# A minibinder and its kinase target, variant by variant

Target, a non-specific serine/threonine protein kinase: MSPQRCHPRRVTSGMVTSPQGGGIGGRVAIKIIDKSQLDAVNLEKIYREVQIMKMLDHPHIIKLYQVMETKSMLYLVTEFAKNGEIFDYLASHGRLSEAEARRKFWQILSAVEYCHGRKIVHRDLKAENLLLDNNMNIKIA

Starting design, a 69-residue minibinder: PSPIERIIERFADFFPAVLRRSNVEVVFVIERTDDGNYRVTATKKGAKHPDLAPVVDEDGDVLREEPVQ

Backbone model:
Amino acid sequence: MSPQRCHPRRVTSGMVTSPQGGGIGGRVAIKIIDKSQLDAVNLEKIYREVQIMKMLDHPHIIKLYQVMETKSMLYLVTEFAKNGEIFDYLASHGRLSEAEARRKFWQILSAVEYCHGRKIVHRDLKAENLLLDNNMNIKIA
Amino acid sequence: PSPIERIIERFADFFPAVLRRSNVEVVFVIERTDDGNYRVTATKKGAKHPDLAPVVDEDGDVLREEPVQ
């Protein structure tokens, strides 16, 4: 039986597929959401979150580059934060200096102020949503 | 369509199947290689990653496999 591949459609016309970060080392992450396992309330929340993510463009917020969609799946093509969640990083590498902690707090505050200035209620600011890029800068997911 | 879009389409049945078989959250990373191709890696919090990841061309055709770092 030849299954028809579900062809994700681009819903956001796009930037180039290689994010800016050096042509050789460019990376993207693909977050995949199975819509068939969500009830209507949670699905509506996901679409609202996606619409919010499309509006956000800030150095300390994970960028959503593209959304691709089938009947059953959403594919969110996003910026990749190589160093993962900050608290996992700290568990492996020790505490931040006061200066490093202050710098990261300032980065978070900058992102929150950006959202507030656009009257966007940022989603839950949880530890798992505080990521670190290759340069140890905060990226809020 | 872009190379990333073509790769996603080529793997369209693979990504959902992996996600449905996993007890943990999986993120797929597409990374441009030094020779201008793309490495496709599944990354999982708390789970063993595969030993090898495919490197594909811009059409999603597998050229080789490389160890996952």

The site is a sheet surface formed by target Val28, Ile30, Ile32, Met68, Met73 and Tyr75, bordered by Arg10, Arg27 and Gln66. The binder's first helix lies across it, while its first strand pairs with the target's backbone at Gly26, Val28 and Ile30.

All structures and binding effects here are computed, not measured. Edited residues always belong to the binder, and each variant is made from, and compared with, the best design so far.

## Variant 1

Q: Ile4 rests on target Val28, and Arg20 grazes target Met73. In which direction do asparagine in place of Ile4 and tyrosine in place of Arg20 push predicted binding?

A: Sharply downward. No reliable pose emerges, and both edits are dropped. A polar amide probably suits target Val28 poorly, though either edit could be responsible.

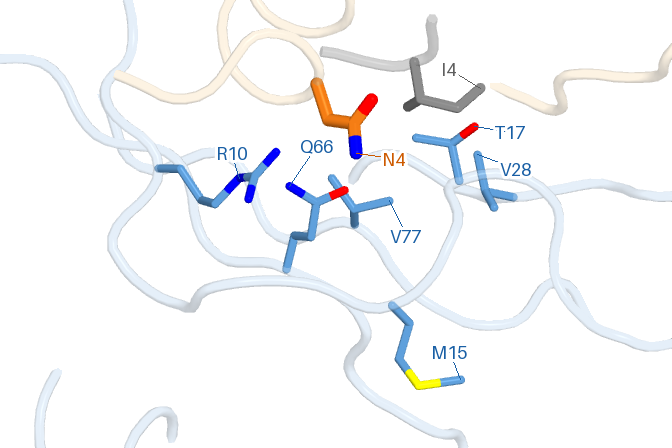
Asparagine (orange) in place of Ile4 (gray), with target residues in blue, including Val28, Gln66 and Val77. Each close-up shows one of several predicted models, with close polar atoms joined by dashes; the text goes by what most predictions agree on, which may be fewer bonds.

## Variant 2

Q: Phe15 lies against target Ile32 and Tyr75. Does valine in place of Phe15 reduce the binder's predicted hold?

A: No, the modelled hold is about the same, and Phe15 stays. Valine makes no lasting contact, but binder Val26 gains a backbone hydrogen bond with target Ile32 and binder Glu25 meets target Lys31, which may compensate.

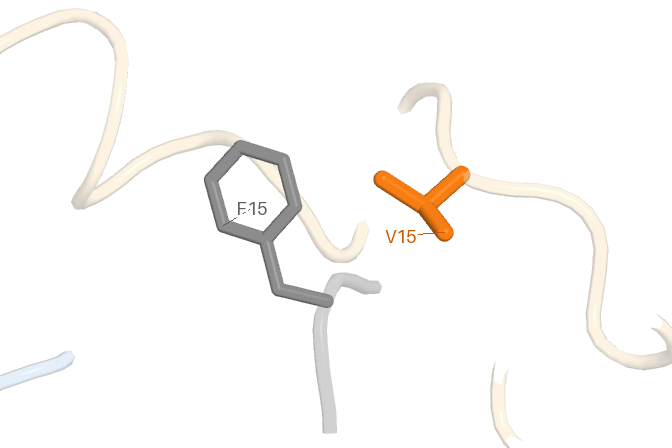
Valine in place of Phe15, with no target residue near enough to draw.

## Variant 3

Q: Phe11 has no lasting target contact. Choose one label for the predicted effect of asparagine in place of Phe11: beneficial, detrimental, or neutral.

A: Beneficial, by a large margin, and the edit is carried forward. Asparagine makes no lasting contact either, but the binder shifts, bringing its Ile4 onto target Val77 and its Arg20 onto target Met73. The benefit seems indirect, perhaps through how the helix sits.

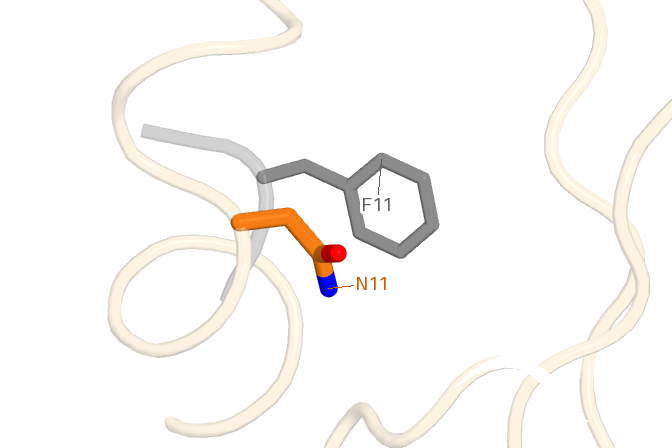
Asparagine in place of Phe11, with no target residue near enough to draw.

## Variant 4

Q: Ala12 brushes target Gln4, Cys6 and Tyr75. True or false: tryptophan in place of Ala12 weakens predicted binding.

A: True, and greatly, so alanine stays. No dependable pose is found. The large indole probably cannot fit where the helix runs close to the target.

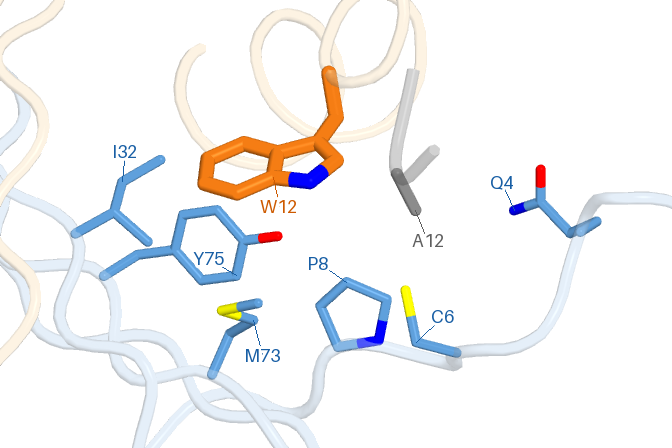
Tryptophan in place of Ala12, with target Gln4, Cys6, Pro8 and Tyr75.

## Variant 5

Q: Glu5 hydrogen-bonds to target Gln66 and touches target Met68, while Val27 grazes target Ala29 and Ile30. Which way do aspartate in place of Glu5 and proline in place of Val27 push computed binding?

A: Far downward, and neither is kept. The binder has no convincing placement. Proline lacks a backbone amide hydrogen and may distort the pairing strand, but its effect is not isolated.

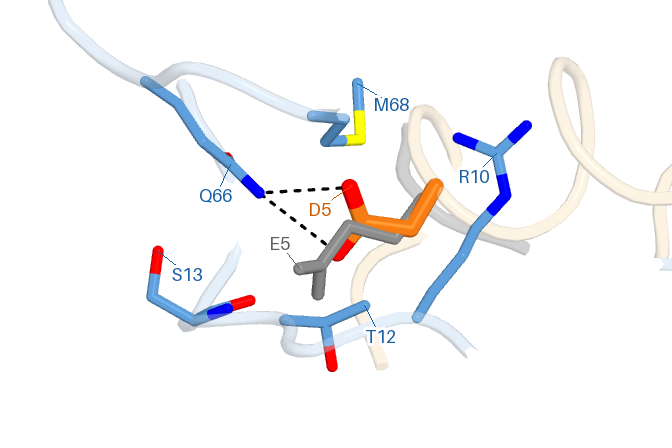
Aspartate in place of Glu5, with target Arg10, Gln66 and Met68.

## Variant 6

Q: Arg20 forms a salt bridge with target Asp34 and touches target Met73, while Arg32 pairs with the backbone of target Gly26. Do lysine in place of Arg20 and glutamate in place of Arg32 loosen the predicted hold?

A: Yes, the modelled hold is reduced, and both arginines stay. Glu32 keeps the backbone bond, but the pose shifts, Lys20 finds no steady partner, and binder Leu19 leaves target Ile32. Losing Arg20's contacts is a plausible cause, though the charge reversal may also matter.

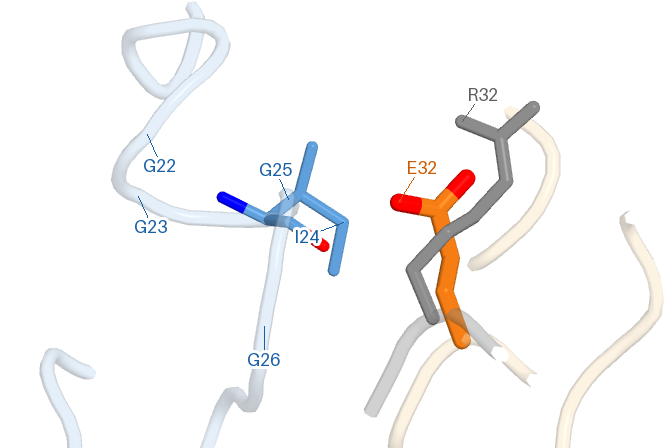
Glutamate in place of Arg32, with target Ile24, Gly25 and Gly26.

## Variant 7

Q: Arg10 of the binder only just reaches target Gln4. Is phenylalanine in place of Arg10 predicted to be beneficial, detrimental, or neutral?

A: Strongly detrimental, and the edit is discarded. No reliable pose remains, which the arginine's faint contact does not explain.

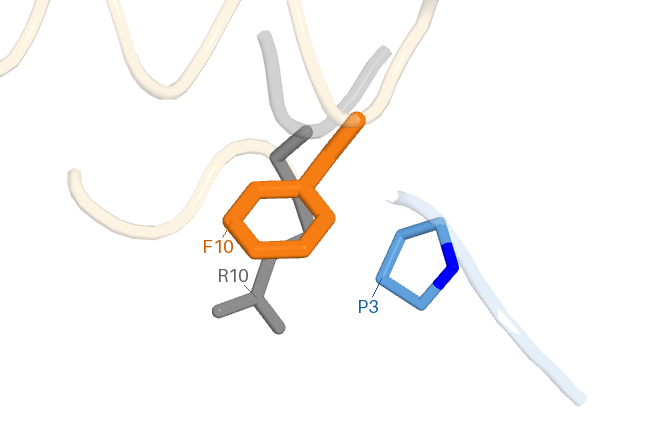
Phenylalanine in place of binder Arg10, with target Pro3.

## Variant 8

Q: Val27 lightly touches target Ala29 and Ile30. True or false: tryptophan in place of Val27 makes the design a weaker binder in the prediction.

A: True, it is predicted to be much weaker and is set aside. Tryptophan presses against target Ala29, Ile30 and Lys31, and strand pairing extends. However, the binder moves and its Arg20 loses target Asp34 and Met73, suggesting that the bulk displaces the helix.

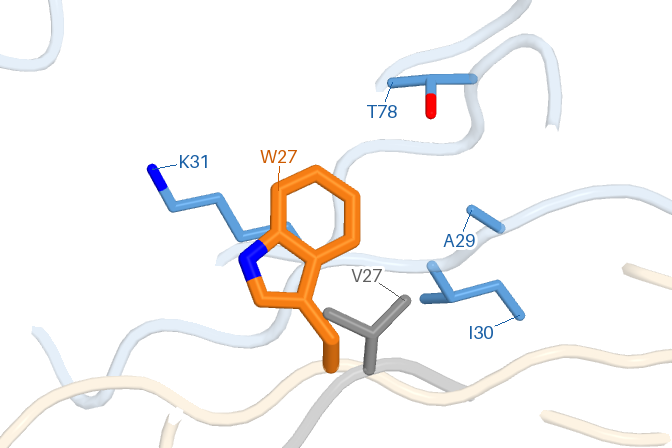
Tryptophan in place of Val27, with target Ala29, Ile30 and Lys31.

## Variant 9

Q: Val27 skims target Ala29 and Ile30, and Thr33 has no steady target partner. In which direction do leucine in place of Val27 and leucine in place of Thr33 push predicted binding?

A: Upward, and both are carried forward. Leu27 merely grazes target Ala29, and Leu33 makes no lasting contact. As the pose shifts, target Ile30 gains binder Phe28 and loses binder Ile8. The strand may sit better, but neither edit can be credited alone.

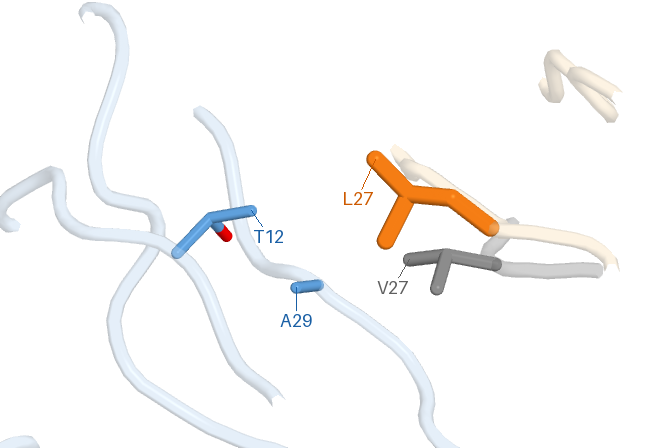
Leucine in place of Val27, with target Thr12 and Ala29.

## Variant 10

Q: Pro16 rests against target Met73. Does aspartate in place of Pro16 reduce how well the binder is expected to hold on?

A: No, the predicted hold becomes firmer, and the edit is kept. Aspartate retains the contact and adds a hydrogen bond to target Tyr75, while binder Glu5 regains a salt bridge with target Arg10. Pairing a carboxylate with the tyrosine hydroxyl probably helps, and removing proline may relax the helix.

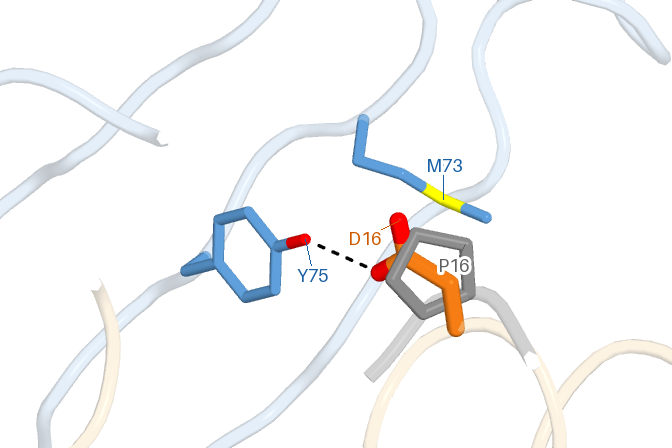
Aspartate in place of Pro16, with target Met73 and Tyr75.

## Variant 11

Q: Binder Ile30 pairs with the backbone of target Val28 and touches target Ile30. Label the predicted effect of phenylalanine in place of Ile30: beneficial, detrimental, or neutral.

A: Severely detrimental, so isoleucine stays. Both contacts survive and strand pairing extends, but the pose changes: binder Ile4 loses target Val28 and Val77. The ring probably crowds the helix off this patch.

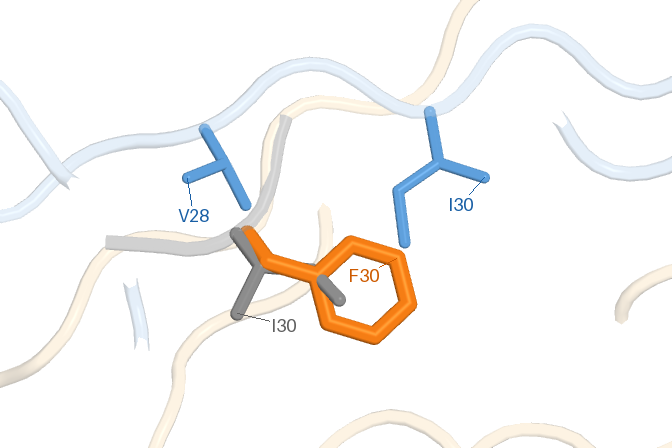
Phenylalanine in place of binder Ile30, with target Val28 and Ile30.

## Variant 12

Q: Ile4 sits against target Val28 and Val77. True or false: valine in place of Ile4 weakens modelled binding.

A: False; predicted binding barely shifts, and Ile4 is retained. Valine reaches both target residues, so a smaller branched hydrocarbon apparently suffices.

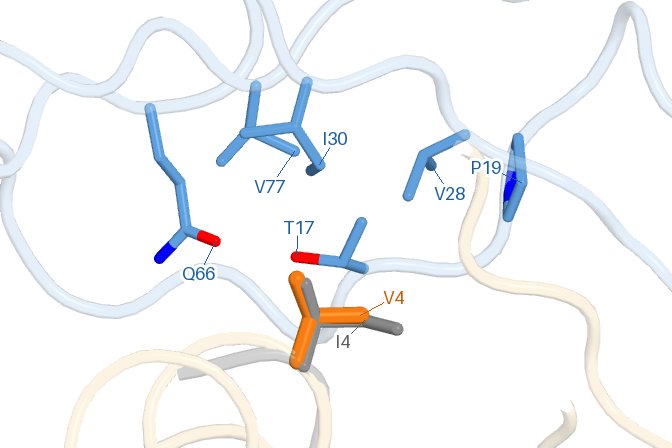
Valine in place of Ile4, with target Pro19, Val28 and Val77.

## Variant 13

Q: Binder Ile30 meets target Ile30 and bonds to the backbone of target Val28. Where does leucine in place of Ile30 push predicted binding?

A: Nowhere much, and the edit is not adopted. Both contacts persist, and binder Phe15 also reaches target Ile30. Leucine matches isoleucine in size, which may be why it is tolerated where phenylalanine is not.

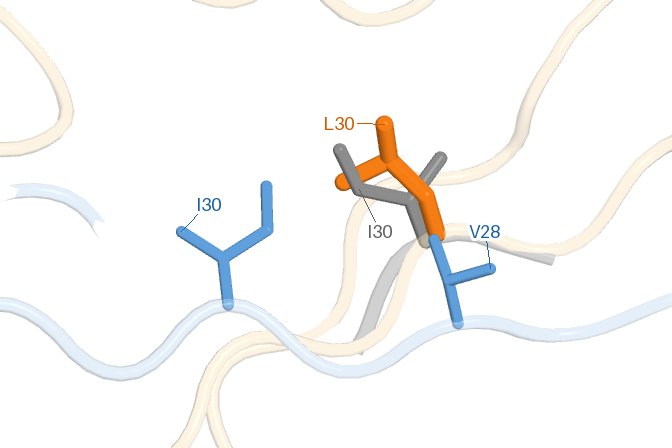
Leucine in place of binder Ile30, with target Val28 and Ile30.

## Variant 14

Q: Ile4 covers target Val28 and Val77. Does lysine in place of Ile4 reduce the computed hold?

A: Yes, drastically, and the edit is dropped. No trustworthy pose appears, probably because these nonpolar target residues offer nothing to offset burying a charge.

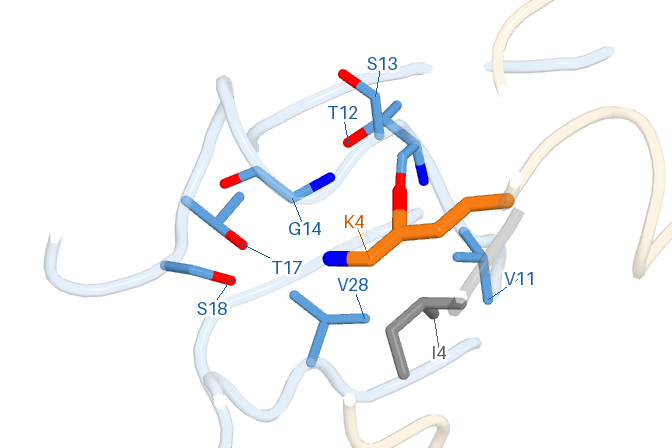
Lysine in place of Ile4, with target Thr12, Thr17 and Val28.

## Variant 15

Q: Ile4 contacts target Val28 and Val77. Which label fits the prediction for tyrosine in place of Ile4: beneficial, detrimental, or neutral?

A: Detrimental, so isoleucine remains. Tyrosine touches target Pro19 and Val28 but misses Val77, and binder Glu5 loses its salt bridge with target Arg10. The ring seems to fit less well than a compact side chain.

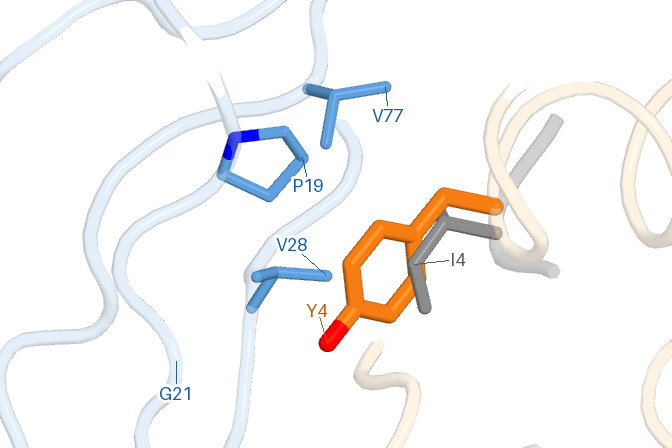
Tyrosine in place of Ile4, with target Pro19, Val28 and Val77.

## Variant 16

Q: Asp16 hydrogen-bonds to target Tyr75, Arg20 engages target Asp34 and Ser72, and both touch target Met73. True or false: phenylalanine in place of both Asp16 and Arg20 weakens predicted binding.

A: True, by a wide margin, and neither edit is kept. In the shifted pose, Phe16 meets target Pro3 and Met73, while Phe20 has no lasting contact. The lost salt bridge and hydrogen bonds probably matter, though each edit's share is unknown.

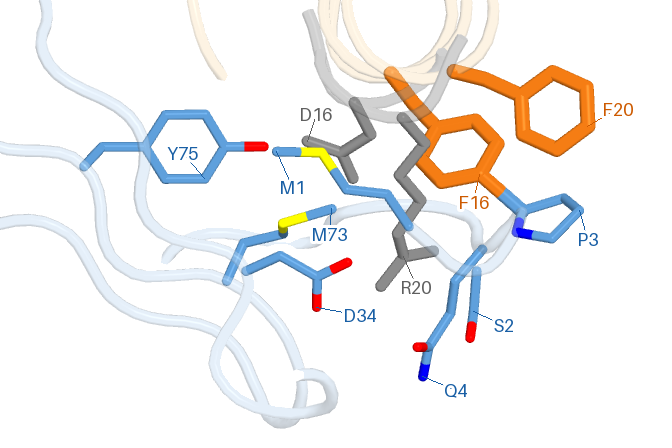
Phenylalanine in place of both Asp16 and Arg20, with target Pro3, Asp34, Met73 and Tyr75.

## Variant 17

Q: Glu5 forms a salt bridge with target Arg10, hydrogen-bonds to target Gln66 and touches target Met68. In which direction does serine in place of Glu5 push predicted binding?

A: It stays about level, and Glu5 is retained. Serine keeps only the contact with target Met68, suggesting that these polar bonds add little net benefit.

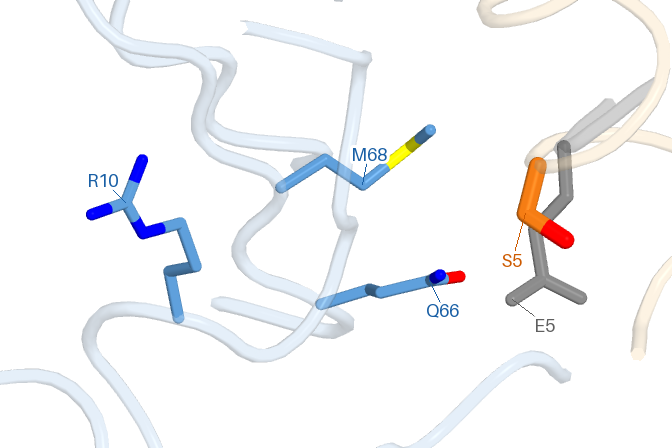
Serine in place of Glu5, with target Arg10, Gln66 and Met68.

## What the target wants

The best design overall is variant 10, carrying Asn11, Asp16, Leu27 and Leu33. It is predicted to bind far better than the start.

Its sequence: PSPIERIIERNADFFDAVLRRSNVEVLFVIERLDDGNYRVTATKKGAKHPDLAPVVDEDGDVLREEPVQ

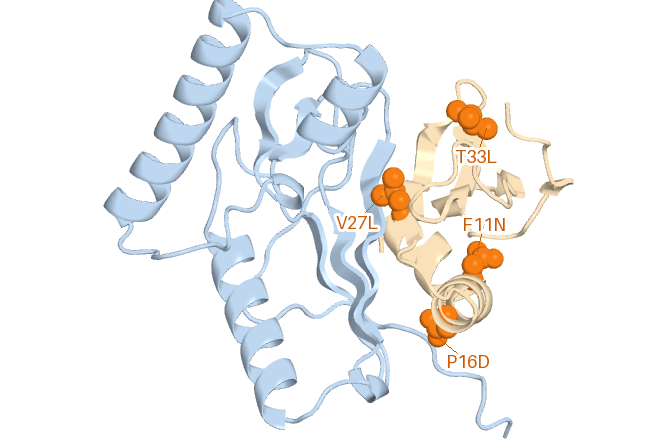
The whole final complex, with the target pale blue, the binder pale orange and side chains that differ from the start as orange spheres.

The predictions favor a binder strand whose residues 28, 30 and 32 pair with the target's backbone, alongside nonpolar packing from binder Ile4, Ile8, Leu19 and Phe28. Compact hydrocarbon side chains suit the patch around target Val28: isoleucine or valine at binder position 4, and isoleucine or leucine at 30.

Along the helix, they favor small Ala12, Asp16 facing target Tyr75, and probably Arg20 facing target Asp34, although Arg20 is never edited alone. Binder Arg10, Asn11 and the Leu27 and Leu33 pair are preferred despite little direct contact, while position 5 tolerates serine and position 15 valine.

They disfavor lysine or tyrosine at binder position 4, aromatic bulk at 10, 11, 12, 27 or 30, and possibly proline in the strand. Extra strand contacts are not expected to help when the helix loses its own in exchange.